The binder, a nanobody, covered a patch of a Dabb family protein from Bacillaceae where β-strands met neighboring helices. This surface offered hydrophobic side chains, several charged ones, and backbone groups available for hydrogen bonding. All structures described here, and every judgment of whether a substitution helped or hurt binding, were computed rather than measured.

Target sequence: MVEHLTFINFGNEEIEDKKVDLIDKIKAFNNHIPGVIDAQAGENFKEGFDFGISIRFKDKKSFEEYIPHPKHQEVASLLREMEMSDFTVVDFEF

Starting nanobody: QVQLQESGGGLVQAGGSLRLSCAASGTIDFLLLMGWYRQAPGKEREFVAAIHYLGLEMYADSVKGRFTISRDNAKNTVYLQMNSLKPEDTAVYYCAVKLTSRFSGIKPNYWGQGTQVTVSS

Co-folded model of the target and the binder:
Amino acid sequence: MVEHLTFINFGNEEIEDKKVDLIDKIKAFNNHIPGVIDAQAGENFKEGFDFGISIRFKDKKSFEEYIPHPKHQEVASLLREMEMSDFTVVDFEF
Amino acid sequence: QVQLQESGGGLVQAGGSLRLSCAASGTIDFLLLMGWYRQAPGKEREFVAAIHYLGLEMYADSVKGRFTISRDNAKNTVYLQMNSLKPEDTAVYYCAVKLTSRFSGIKPNYWGQGTQVTVSS
Repeated sequence: MVEHLTFINFGNEEIEDKKVDLIDKIKAFNNHIPGVIDAQAGENFKEGFDFGISIRFKDKKSFEEYIPHPKHQEVASLLREMEMSDFTVVDFEF
Repeated sequence: QVQLQESGGGLVQAGGSLRLSCAASGTIDFLLLMGWYRQAPGKEREFVAAIHYLGLEMYADSVKGRFTISRDNAKNTVYLQMNSLKPEDTAVYYCAVKLTSRFSGIKPNYWGQGTQVTVSS
């Protein structure tokens, strides 16, 4: 399995409705993207990064096919509109 | 070892557009973050834009809405579309690569030679 973790800071406070839309789109990935086992996203309730995304894939092949997928690109476009100020990504197999 | 080759710089009038390209070559499996920095005479090199191979994009405040970064993962090439250029955009533009998915706190591992962009009023 592959775990894809993304942690994000947003520079703009006036994006709360976009955060809701972002969460809904990510949580729907396992219904639309082959090989996604689970997808979760939410605001950090502690100090650190503002927002977290966790997507679990069946294997590395499914992760590679996710990259060009239209539903992933839709989320990437929404994130562009939300004007991230920082991010980091961790990918690991288990 | 990664080599970076920029192209597309030049002289343009204020309000004009340029498209920069940077092709990466060499013996590397992943180019996680590709991006652009710029240095005006007498100033420190500053961040312009970066893009992760998964499509996450970052922009300096001074270029938001005017510049668009993109990449072609199959070609290991990053592009910078610069619209509505201003005289203050005049600088040497450097392609850069980070072998990490962290945007902040880490300096690029590889740099290009730079391409001159000059915006006349």

Residues are numbered sequentially along each chain, without an antibody numbering scheme. Each variant was built on and compared with the incumbent, the best design so far, which at first was the starting nanobody.

L54R replaced a CDR2 leucine that lay against the target's H4, F63 and I67 and made a backbone hydrogen bond to its H72. The substitution was predicted to weaken binding. No reliable pose emerged, but burying a charge among largely nonpolar neighbors was probably costly.

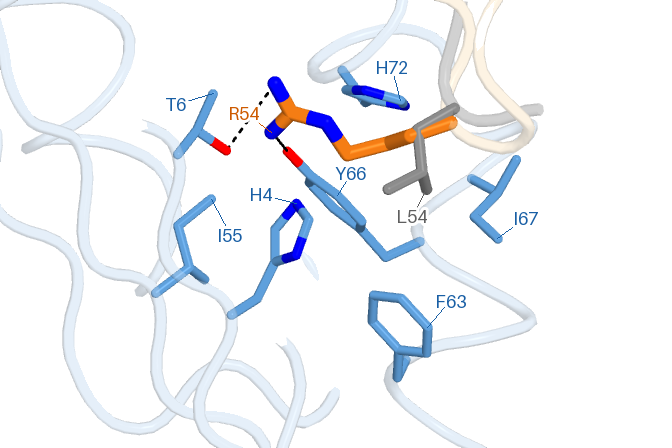
L54R near target H4, F63, I67 and H72, with the old side chain gray, the new one orange and target residues blue. The close-ups each come from a single predicted structure, whose polar contacts are dashed; the description keeps to bonds found in a majority of the models.

A change was made in CDR3: S101Q, at a serine resting against target V89. The predicted outcome was a steep decline in binding. The complex could not be modelled with confidence; glutamine may have been too long for the space that serine occupied.

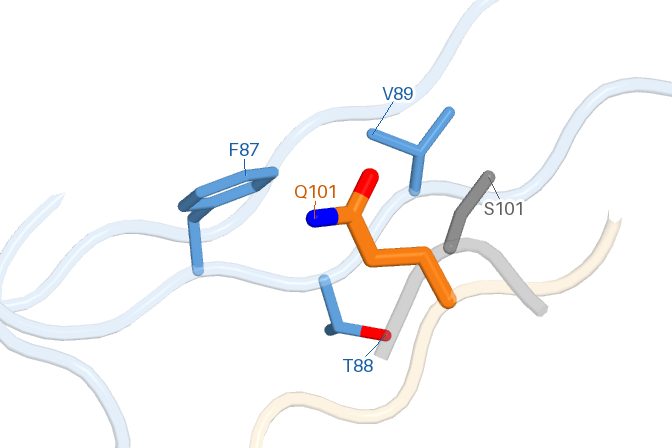
S101Q beside target F87, T88 and V89.

The next variant combined L54M, at the leucine touching target H4, F63 and I67, with F103Y and S104G in CDR3. F103 had lain against target D86 and F87, sharing a backbone-to-backbone hydrogen bond with the latter, while S104 had hydrogen-bonded to D86. The computed result was a large loss in affinity, and the pose was uncertain. Glycine lacks serine's hydroxyl and loosens a loop, but the three effects could not be separated.

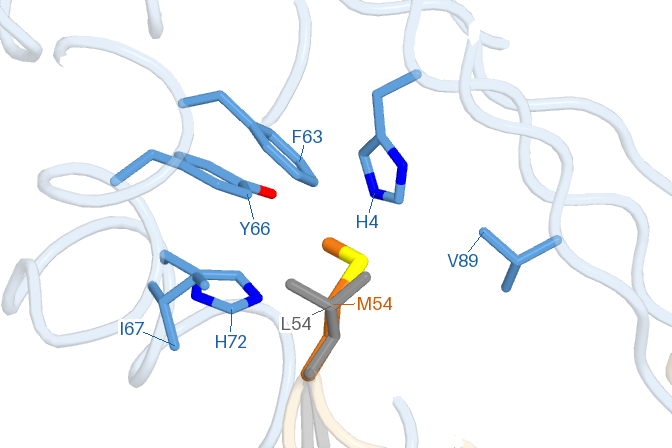
L54M near target H4, F63, I67 and H72, with the variant laid onto the earlier pose.

L33N put a polar amide in place of the CDR1 leucine that touched target F87. It was expected to weaken binding. Its contacts could not be established, though asparagine plausibly made a poorer partner for the aromatic ring.

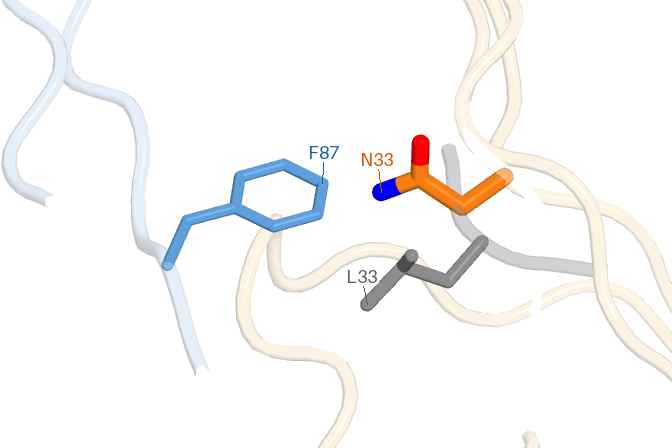
L33N beside target F87.

Three adjacent CDR3 residues were changed together: R102Y, F103M and S104Y. R102 had only grazed target F87 and T88, whereas F103 had engaged D86 and F87, and S104 had bonded to D86. Predicted binding declined sharply, with no dependable pose. Disturbed hydrogen bonding to the target strand was one possible cause, but no single substitution could be blamed.

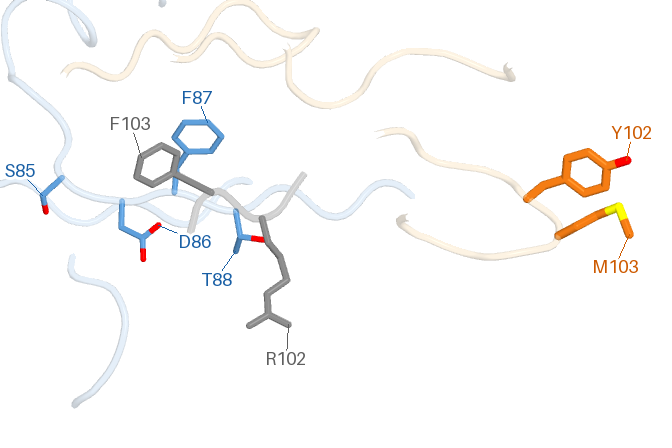
R102Y and F103M along target S85 to T88, with the variant superimposed on the earlier pose.

Variant R102F changed only that arginine, with its light contact to target F87 and T88. It showed a large loss in computed affinity and could not be placed reliably. The sparse original contacts did not explain so large an effect.

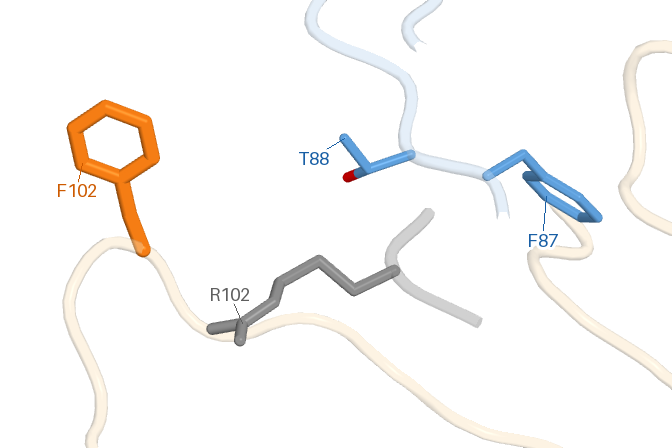
R102F near target F87 and T88, overlaid on the earlier pose.

F103N removed the binder's aromatic ring from beside target D86 and F87. This greatly weakened predicted binding and left the pose unresolved. Asparagine can make the same backbone hydrogen bond, so the ring itself probably mattered, through its packing or by holding the loop in position.

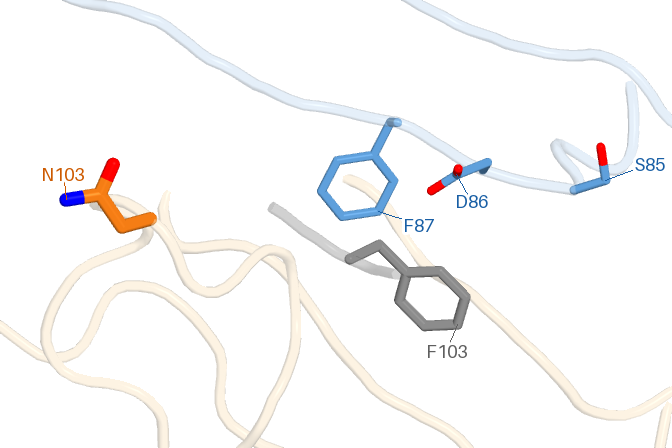
F103N near target S85, D86 and F87, overlaid on the earlier pose.

In CDR2, G55H added a side chain where glycine had just brushed target A76. The outcome for predicted binding was a large improvement, and this variant became the incumbent. H55 made only glancing contact with target I67 and A76, too little to account for the gain. Replacing a flexible glycine may have steadied the loop.

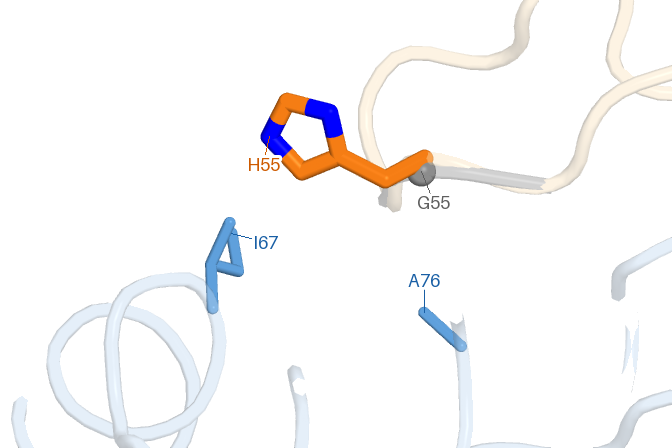
G55H with target I67 and A76.

Variant H52I, built on the design carrying H55, replaced a CDR2 histidine that sat against target F87 and V89. Computed affinity fell greatly, and no trustworthy pose was found. A branched aliphatic side chain may have fitted poorly where a flat, polar ring had been.

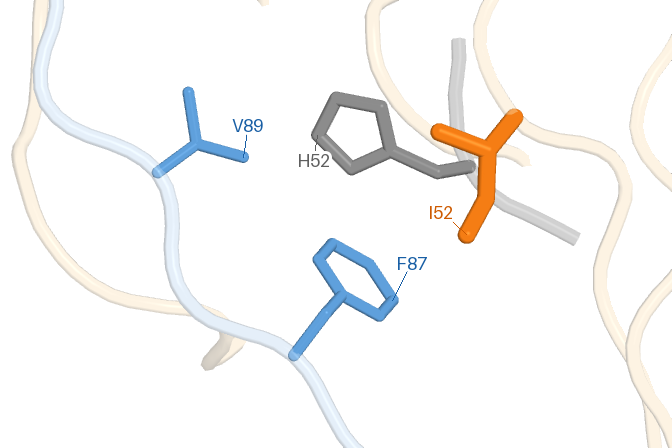
H52I beside target F87 and V89.

E57R reversed the charge of a CDR2 glutamate that lay along target R80 and formed a salt bridge with it. It was predicted to weaken binding severely. The new contacts were uncertain, but an attraction had probably become a repulsion between two arginines.

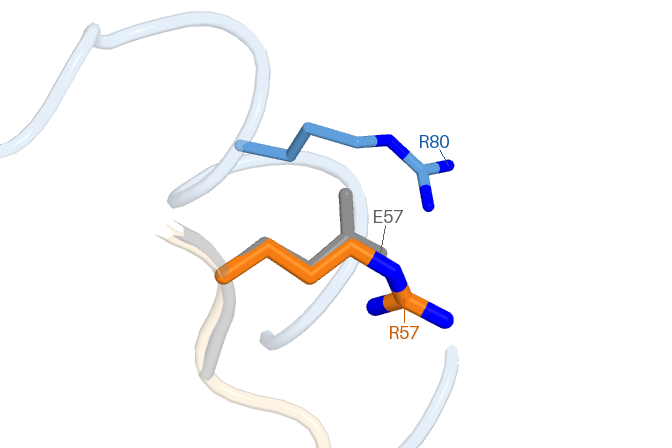
E57R beside target R80.

Another change was made at the binder serine touching target V89: S101Y. The modelled outcome was a steep decline in binding, without a reliable pose. As with glutamine, the added bulk may have found no room.

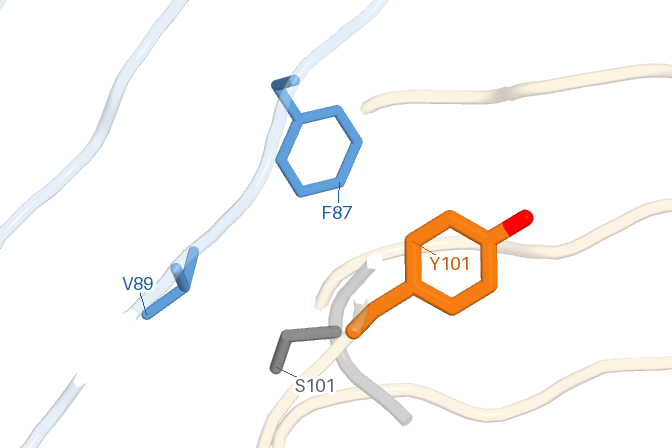
S101Y near target F87 and V89.

Variant L33I exchanged the CDR1 leucine on target F87 for its β-branched isomer. It brought a large gain in predicted affinity and became the incumbent, retaining H55. I33 still touched F87, and two CDR2 residues gained contacts, L54 with target Y66 and L56 with target T6. Unlike asparagine, isoleucine kept the position hydrophobic, and its shape may have let the neighboring loop settle closer.

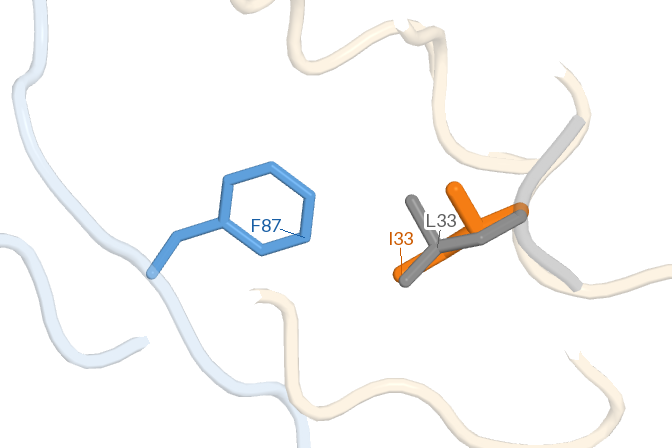
L33I beside target F87.

S101Y was then tried on the incumbent carrying I33 and H55, again replacing the serine next to target V89. It greatly weakened predicted binding here too, and the pose remained doubtful. The repeat suggested a local size limit that I33 had not relieved.

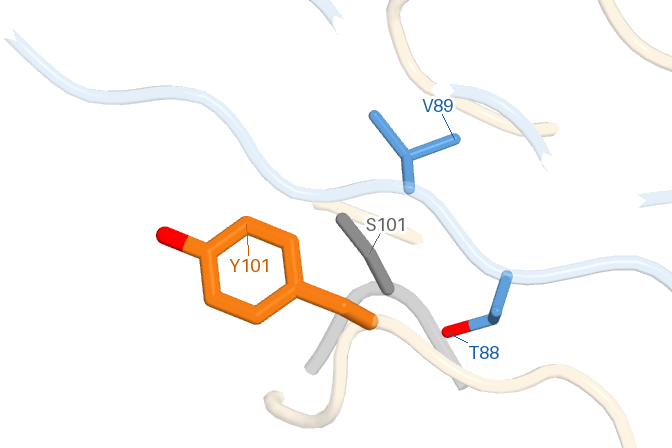
S101Y near target T88 and V89.

Three changes were made in CDR2: Y53R, L54I and M58V. On the target, Y53 had touched I67; L54 had touched H4, F63, Y66 and I67 and bonded to H72; and M58 had stretched along M84 to F87. Predicted binding improved, and all three passed into the incumbent.

R53 traded the I67 contact for a salt bridge with target E64. I54 kept target H4, I67 and the backbone hydrogen bond to H72 but lost F63 and Y66, while V58 kept target M84, S85 and F87 but lost D86. The new charge pair may have outweighed the reduced packing, although no variant tested it alone.

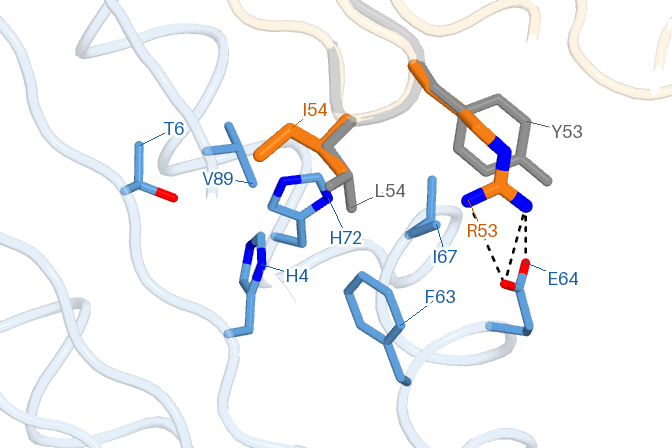
L54I and Y53R near target H4, F63, E64, I67 and H72.

Variant Y59F, S101L and S104G altered a CDR2 tyrosine that skimmed target R80, along with the serines contacting target V89 and D86. It suffered a large loss in computed affinity and gave no dependable pose. Both a larger residue at 101 and glycine at 104 had appeared in earlier losses, but their shares here were unknown.

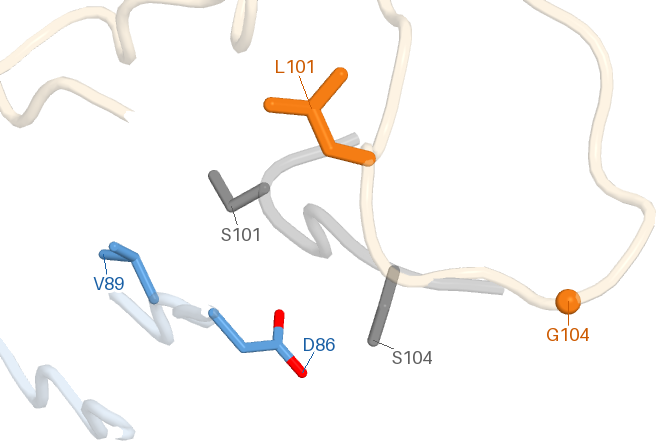
S101L and S104G near target D86 and V89, with the variant laid onto the earlier pose.

I54P, S101N and S104T came together, at the isoleucine engaging target H4, I67 and H72 and the serines contacting target V89 and D86. They were predicted to weaken binding greatly, and the new contacts could not be assigned. Proline restricts the backbone and lacks an amide hydrogen, so it may have disturbed the bond to H72, though either enlarged CDR3 residue could also have been responsible.

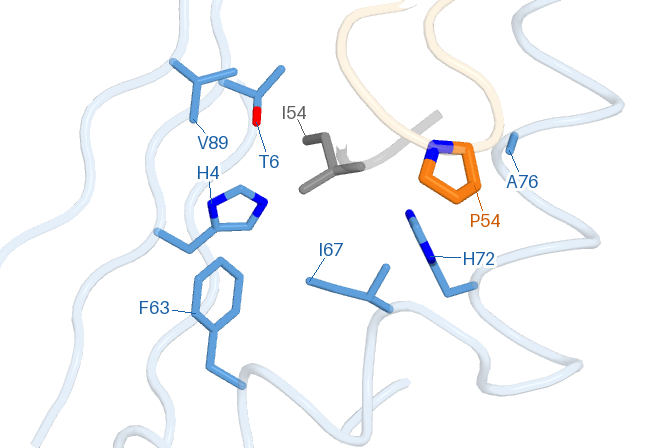
I54P near target H4, I67 and H72, with the variant superimposed on the earlier pose.

The best design overall carried L33I, Y53R, L54I, G55H and M58V. It was predicted to bind far better than the starting nanobody, and its interface was modelled with confidence.

Final sequence: QVQLQESGGGLVQAGGSLRLSCAASGTIDFLLIMGWYRQAPGKEREFVAAIHRIHLEVYADSVKGRFTISRDNAKNTVYLQMNSLKPEDTAVYYCAVKLTSRFSGIKPNYWGQGTQVTVSS

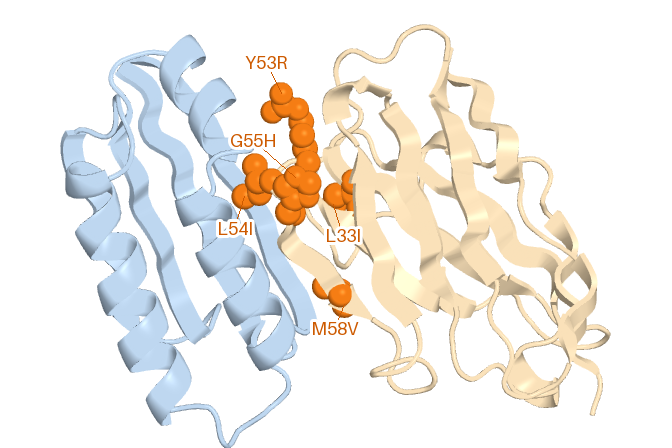
The whole final complex, with the target pale blue, the binder pale orange and side chains that differ from the start as orange spheres.

The predictions favored a binder that surrounded target F87 with hydrophobic or ring-shaped side chains, here I33, H52, L56, V58 and F103. Isoleucine was preferred to leucine at 33 and histidine to glycine at 55, while leucine or isoleucine at 54 suited the patch around target H4 and I67. Complementary charges completed the packing, pairing binder E57 with target R80, framework K64 with target E83, and binder R53 with target E64, although only the first pair was probed on its own.

In CDR3, the predictions favored the original residues: a small serine at 101, arginine at 102, and F103 and S104 hydrogen-bonded to the target strand. They argued against added bulk at 101, phenylalanine at 102, a polar amide at 33 or 103, isoleucine at 52, and a positive charge at 54 or 57.